# Side-chain changes in a nanobody modelled against ribosomal protein bS20

A lone tryptophan, set in a loop beside helices rich in lysine and arginine, distinguished the binding site on the target, small ribosomal subunit protein bS20 from Myxococcia. All structures and binding effects described here were computed rather than measured.

Target sequence: MANHKSALKRNRQNIKRREANRVLRSGMRTQLKKAREEIQKGGADWKEGEVKAAVRSLAAMAQKGILKRTTASRRISRLMKAANAS

Starting nanobody, numbered sequentially rather than by an antibody scheme: QVQLQESGGGLVQPGGSLRLSCAASGSISNIFAIGWYRQAPGKQREPVAISIFETLEVYAEPVKGRFTISRDNAQNKVYLQMNSLKPEDTAVYYCWLDPRTTNKDSWGQGTQVTVSS

Predicted starting complex, target first:
Amino acid sequence: MANHKSALKRNRQNIKRREANRVLRSGMRTQLKKAREEIQKGGADWKEGEVKAAVRSLAAMAQKGILKRTTASRRISRLMKAANAS
Amino acid sequence: QVQLQESGGGLVQPGGSLRLSCAASGSISNIFAIGWYRQAPGKQREPVAISIFETLEVYAEPVKGRFTISRDNAQNKVYLQMNSLKPEDTAVYYCWLDPRTTNKDSWGQGTQVTVSS
């Protein structure tokens, strides 16, 4: 019975982890949308506000392995460029 | 608030190299970001090379492959190695730090880099 209970626990933990990652990705997409809207208004600064929050989210996702480091770096670089031009 | 002091700027010929240093008055471990901005005459200050959470290095497109950011957490220093310098790299270079828990960032006073024949 210990092996069956351990297998059930492990499966439940896998489901919970996948659900948590889905929530994190959805929150990241929402944060990116807010950052783009802030940039469109002009005068955005990637060190403040919604753009900073998006940079932090991308970096945190990369640290957790949910997002590839190269993808995170590229997206952050693009956000910084867009904010600096705005 | 952490204080930052840059050094290593100067005059260099095109194609040359410089290494900028930034000494921080406090720990640079467990901060959000530290790195380098630059401001050319008549232009806005722009990010050049930023180290985020010690796990990501982000570079402005014009400097990729030529500039390298590195840090020495034990000595509370951050560096910018600048190779293959071009006249368009001429600017005042600023060290910048954003701590993890506040919105109050820190800036150095800047060091001039001039790339000219």

In the starting model, target Trp46 was surrounded by binder Phe32 (CDR1), Tyr37 (framework), Ile50 (CDR2) and Trp96 (CDR3). CDR2 lay along the target's helices, while CDR3 faced target Lys47, Lys52 and Arg56. Each variant was made from, and compared with, the best design so far, termed the baseline.

(1) Changing Leu56 to Ile in CDR2 left the binder about equally potent in prediction. Isoleucine kept the contacts with target Ala59, Ala62 and Arg69 and added Ser73, suggesting that either aliphatic isomer fitted. The starting design remained the baseline.

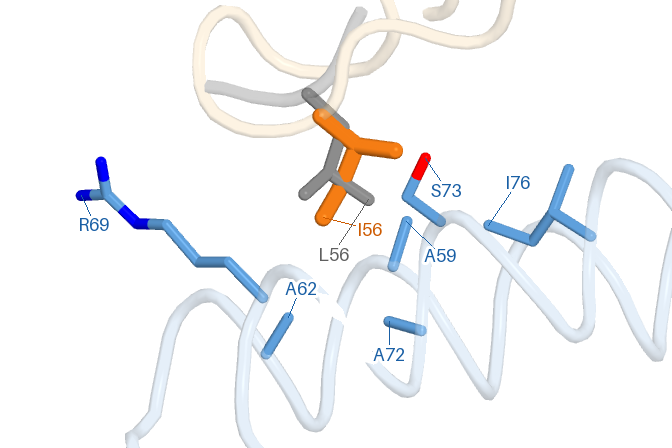
Leu56 to Ile near target Ala59, Ala62 and Arg69, with the old side chain gray, the new orange and target residues blue. These views use one predicted model apiece and draw its polar contacts as dashes; a bond that most other predictions lack is treated as absent in the text.

(2) Arg100 was changed to Glu in CDR3, and predicted affinity improved. The arginine had made a backbone hydrogen bond to target Arg56 but brought two positive charges together. Glutamate formed a salt bridge instead, probably turning local repulsion into attraction. This variant became the baseline.

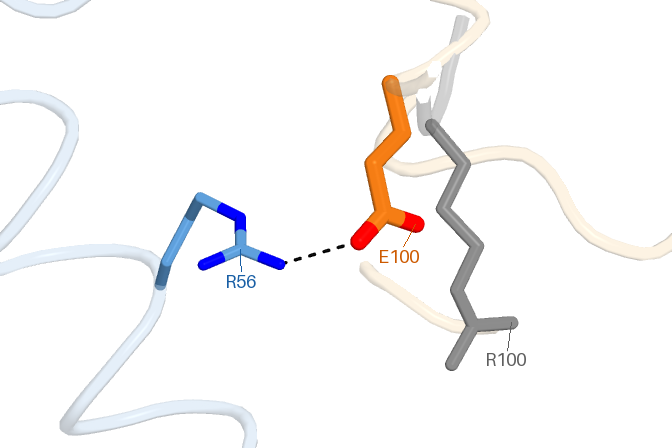
Arg100 to Glu beside target Arg56.

(3) With Phe53 to Leu, Glu100 to Leu and Asp105 to Gly, the modelled interaction suffered. Leu53 still met target Ala59, but Leu100 only grazed target Arg56, and Gly105 lost a marginal contact with target Lys47. The missing salt bridge to Arg56 was a plausible cause, though not an isolated one.

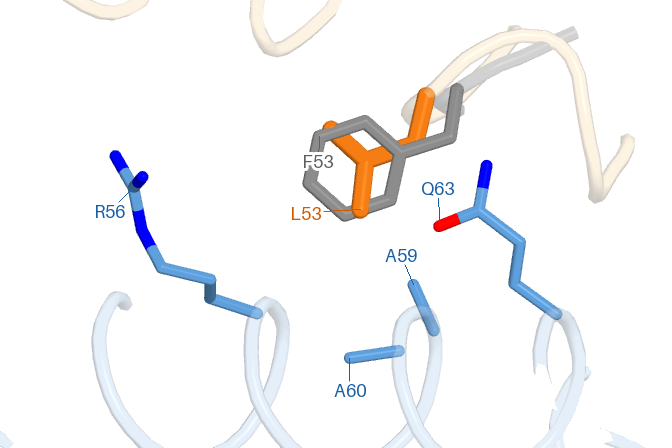
Phe53 to Leu near target Arg56 and Ala59.

(4) After Phe32 to Val, Glu57 to Asn, Trp96 to Gln and Glu100 to Trp, predicted binding was greatly reduced. Two aromatic contacts with target Trp46 disappeared, as did the Arg56 salt bridge and a backbone hydrogen bond to Ser73. The binder adopted a different pose, with Val32 against target Ala59, Ala62 and Gln63, and Trp100 along the target helix from Lys52 to Ala59.

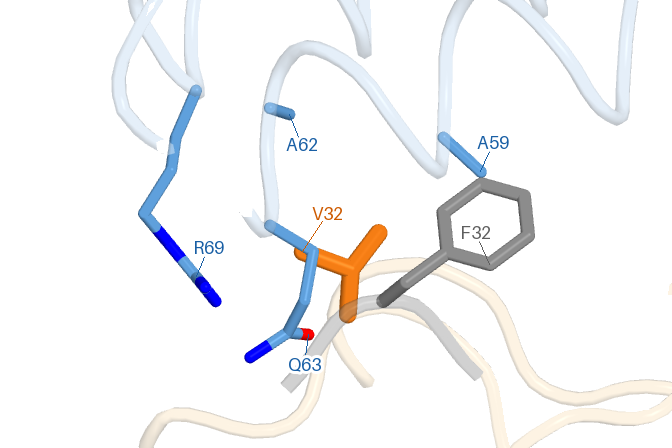
Phe32 to Val near target Ala59, Ala62 and Gln63, with the baseline superposed on the variant.

(5) Computed engagement by the variant carrying Phe32 to Asp, Thr55 to Val, Leu56 to Phe and Glu100 to Ala waned sharply. No reliable pose emerged. Replacing a ring beside target Trp46 with a charge, or removing the acidic partner of target Arg56, could have contributed, as could either CDR2 change.

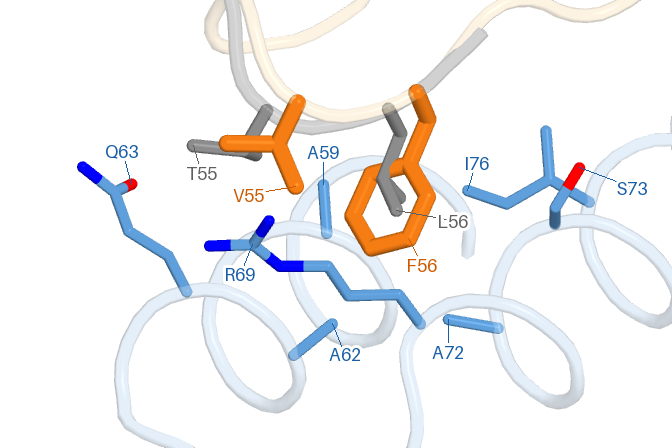
Leu56 to Phe and Thr55 to Val near target Ala62, Gln63 and Arg69.

(6) Changing Ile52 to Arg in CDR2 was predicted to render the binder far less potent. Isoleucine had rested against target Ile76, whereas the arginine variant could not be placed with confidence. A long, charged side chain probably did not suit this nonpolar contact.

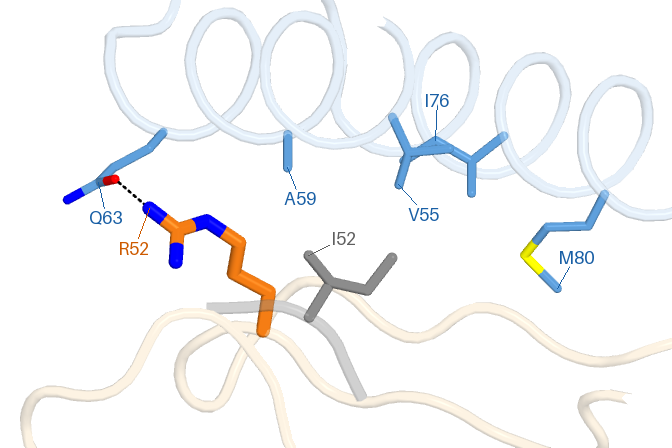
Ile52 to Arg near target Val55, Ile76 and Met80.

(7) Leu56 was changed to Phe alone, and predicted affinity worsened greatly. The ring kept leucine's partners and also reached target Ser73 and Ile76. However, binder Ile52 lost Ile76, and binder Glu57 and Val58 lost Ser73. The bulkier residue apparently gained contacts by displacing its neighbours.

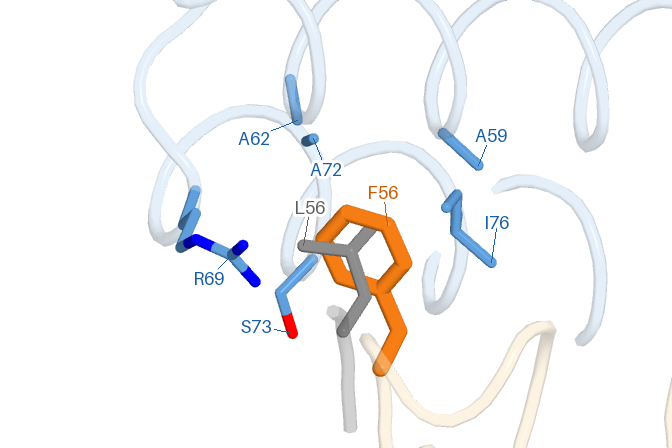
Leu56 to Phe near target Ala72, Ser73 and Ile76.

(8) With Phe32 to Met, Glu57 to Ser and Glu100 to Thr, the computed interaction suffered severely, and no dependable complex was obtained. The changes removed both the ring lying against target Trp46, Lys52 and Arg56 and the charge paired with Arg56, so their effects could not be separated.

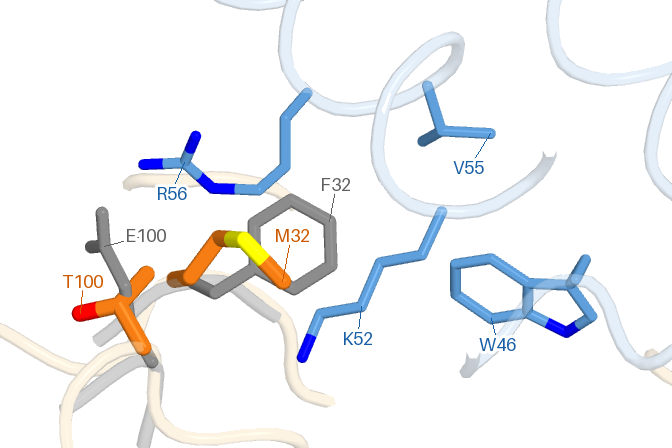
Phe32 to Met and Glu100 to Thr, overlaid on the baseline pose, near target Trp46 and Arg56.

(9) After Ile52 to Lys, predicted binding fell steeply, leaving the pose uncertain. Lysine, like arginine, put a positive charge where isoleucine had met target Ile76, strengthening the inference that this position needed a nonpolar side chain.

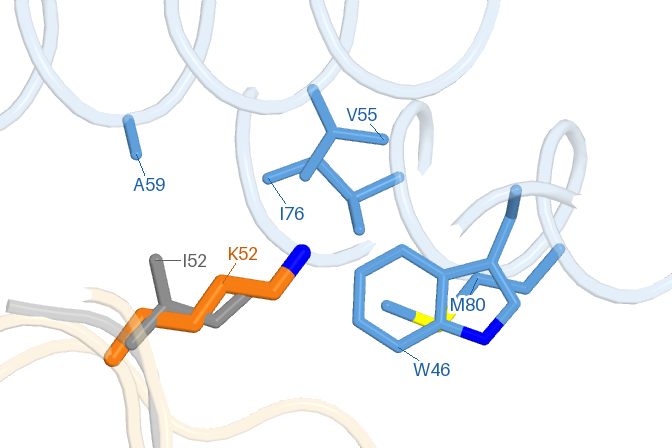
Ile52 to Lys, overlaid on the baseline pose, near target Ile76 and Met80.

(10) Modelled engagement by the variant combining Phe32 to Ser, Leu56 to Val, Tyr59 to Leu and Asp98 to Tyr waned greatly. No trustworthy pose was available to explain this. Smaller side chains at 32 and 56 may have loosened the packing, and tyrosine could not reproduce the salt bridge to target Lys52.

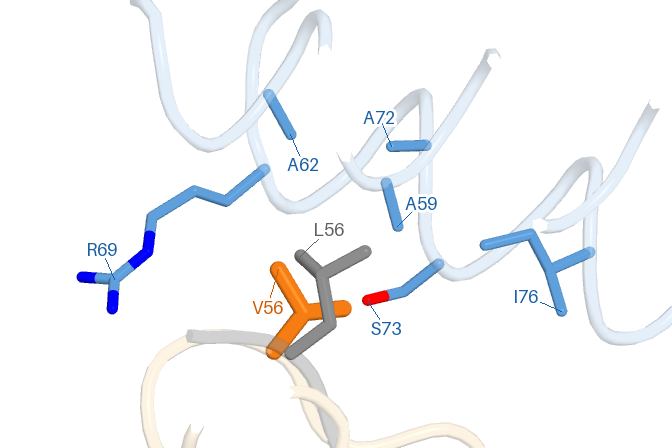
Leu56 to Val, overlaid on the baseline pose, near target Ala59, Ala62 and Arg69.

(11) Changing Val58 to Gly in CDR2 made the binder far less potent in prediction, with no well-defined pose. Valine had nestled against target Ser73, Ile76 and Ser77. Glycine removed that side chain and may also have loosened the flanking backbone, which had hydrogen-bonded to both serines.

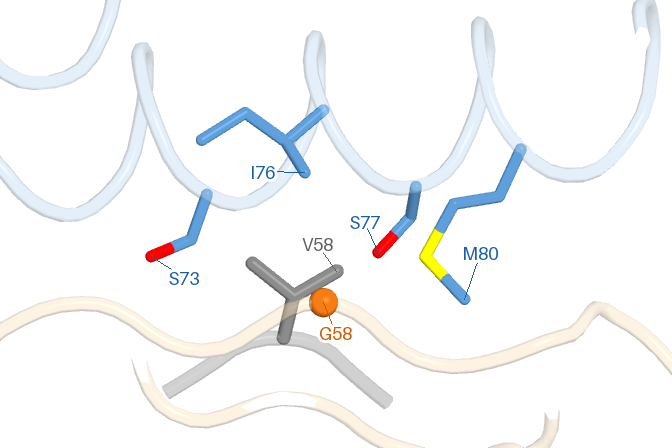
Val58 to Gly near target Ser73, Ile76 and Ser77.

(12) Phe53 to Met, Thr55 to Val, Glu57 to Pro and Asp98 to Glu were introduced together, and predicted affinity was roughly maintained. Met53 met target Arg56 instead of Ala59, and Val55 stayed against target Gln63. Pro57 preserved the backbone hydrogen bond to target Ser73, and Glu98 the salt bridge to target Lys52. Binder Ile52 exchanged target Ile76 for Trp46 and Val55, also nonpolar partners. The changes were not carried forward.

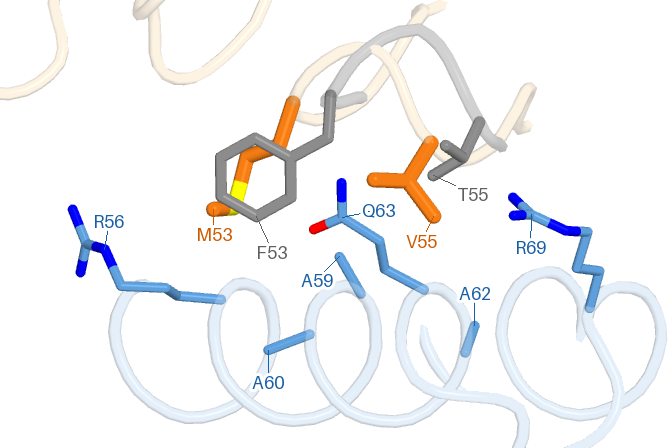
Thr55 to Val and Phe53 to Met near target Arg56, Gln63 and Arg69.

(13) With Trp96 to Gln, Asp98 to Tyr and Asp105 to Tyr in CDR3, the predicted interaction suffered heavily. The binder could not be reliably positioned. It had lost the indole against target Trp46 and Lys47, along with two acids facing the target's lysines, and either loss could have mattered.

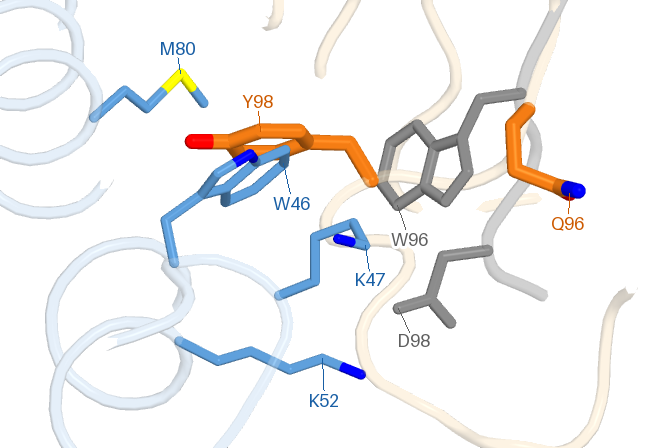
Asp98 to Tyr and Trp96 to Gln, overlaid on the baseline pose, near target Trp46, Lys47 and Lys52.

(14) After Phe53 to Thr, Tyr59 to Ile, Asp98 to Pro and Glu100 to Gln, computed binding was much reduced, and the pose was unresolved. Neither acid that had paired with target Lys52 and Arg56 remained, although the CDR2 changes may have shared responsibility.

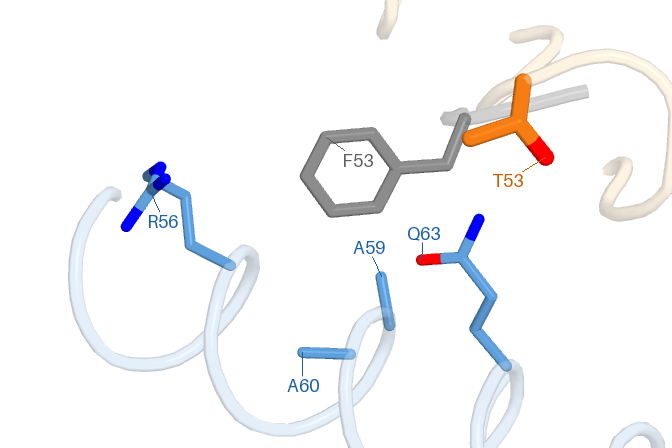
Phe53 to Thr, overlaid on the baseline pose, near target Arg56 and Ala59.

(15) Predicted engagement by the variant bearing Val58 to Phe, Tyr59 to Gln and Asp98 to Glu weakened sharply. Phe58 reached target Met80 but gave up Ser73 and Ile76, and Gln59 lost the backbone hydrogen bond to target Ser77. Binder Ile52 and Thr55 also lost packing. Because Glu98 kept its salt bridge, disturbance of CDR2 seemed the likelier cause.

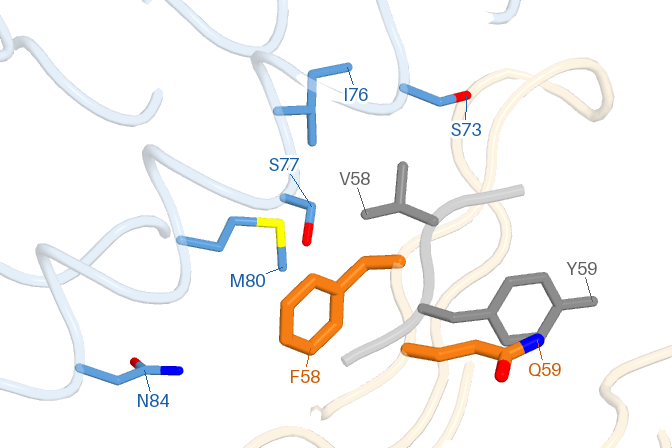
Val58 to Phe and Tyr59 to Gln near target Ile76, Ser77 and Met80.

(16) Changing Asp98 to Thr was predicted to render the binder less potent. Threonine touched target Lys47 instead of forming a salt bridge with Lys52. A new bridge from binder Asp105 to Lys47 apparently did not compensate, suggesting that Lys52 needed its own acidic partner.

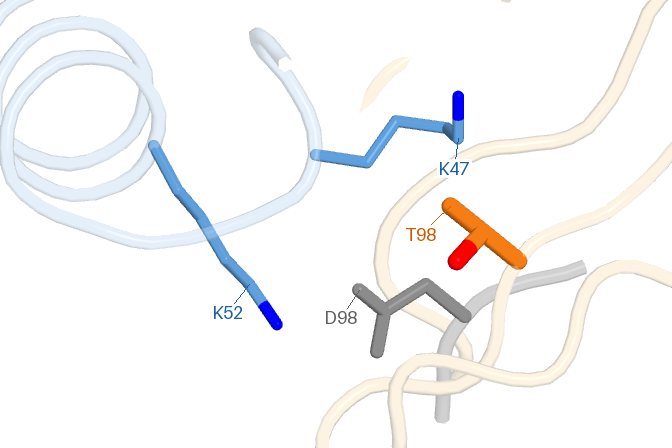
Asp98 to Thr near target Lys47 and Lys52.

(17) Ile31 to Val, Asp98 to Gln, Glu100 to Arg and Asn103 to Asp were combined, and predicted affinity improved. Asp103 took over the salt bridge to target Lys52, while Gln98 hydrogen-bonded to that lysine and to the backbone of target Lys47. Binder Asp105 also paired with Lys47. Val31 made no steady contact, and the restored Arg100 only brushed target Arg56. The wider polar network may have outweighed the lost Arg56 bridge, but no change was isolated. This variant became the baseline.

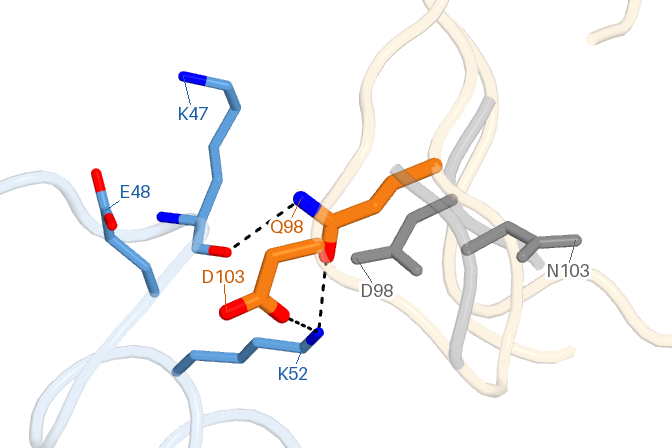
Asp98 to Gln and Asn103 to Asp near target Lys47, Glu48 and Lys52.

(18) With Phe53 to Asn, Pro99 to Asp and Lys104 to Arg, the modelled interaction benefited. Phe53 had lain against target Arg56 and Ala59, whereas Asn53 scarcely reached Ala59. CDR3 positions 99 and 104 had no steady target contact before or after. The contacts did not explain the gain, and all three changes entered the baseline.

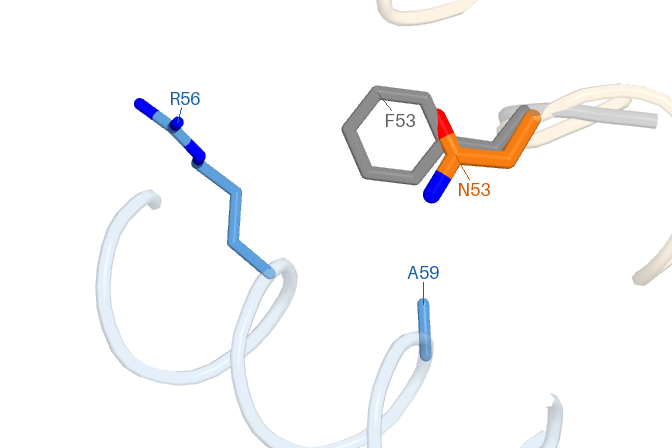
Phe53 to Asn near target Arg56 and Ala59.

(19) After Gln98 to Leu, predicted binding was reduced. Leucine leaned against target Lys52 but could not supply the amide's hydrogen bonds, and binder Phe32 and Ile50 lost contact with target Trp46. These losses apparently outweighed a new salt bridge from binder Asp103 to target Arg56. Gln98 was retained.

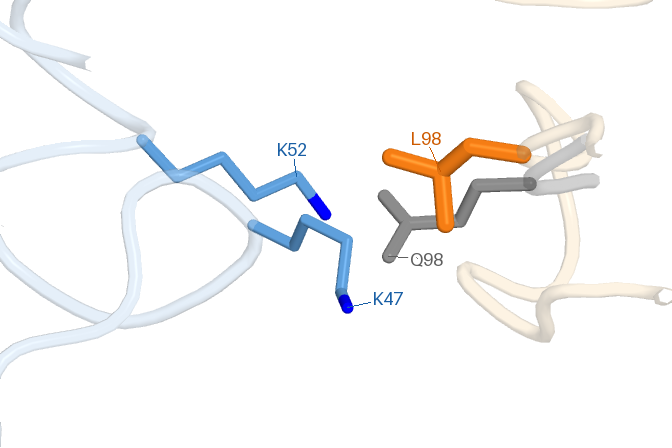
Gln98 to Leu near target Lys47 and Lys52.

The best design was variant 18, predicted to bind far better than the start and modelled with a confident interface. It carried Ile31 to Val, Phe53 to Asn, Asp98 to Gln, Pro99 to Asp, Asn103 to Asp and Lys104 to Arg, with position 100 back at its original arginine.

Final sequence: QVQLQESGGGLVQPGGSLRLSCAASGSISNVFAIGWYRQAPGKQREPVAISINETLEVYAEPVKGRFTISRDNAQNKVYLQMNSLKPEDTAVYYCWLQDRTTDRDSWGQGTQVTVSS

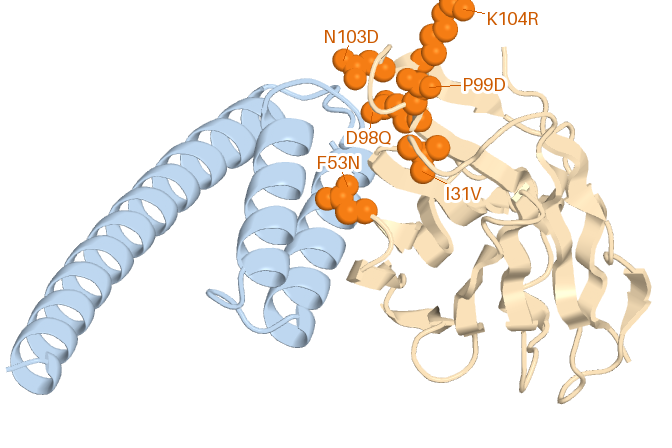
The final complex, with the target pale blue, the binder pale orange and side chains differing from the start as orange spheres.

Overall, the predictions favored a binder that enclosed target Trp46 with Phe32, Tyr37, Ile50 and Trp96, although none of these was changed alone. Along the helices they favored aliphatic residues of matching size, namely binder Ile52, Leu or Ile at 56, and Val58, with backbone hydrogen bonds to target Ser73 and Ser77. Target Lys52 was best served by an acid at binder position 98 or 103, the leading arrangement pairing Asp103 with a hydrogen-bonding Gln98. An acid at 100 helped in one setting but was dispensable, as was the ring at 53. The predictions disfavored positive charge at binder position 52, phenylalanine at 56, glycine at 58, leucine in place of Gln98, and combinations that stripped aromatic partners from target Trp46.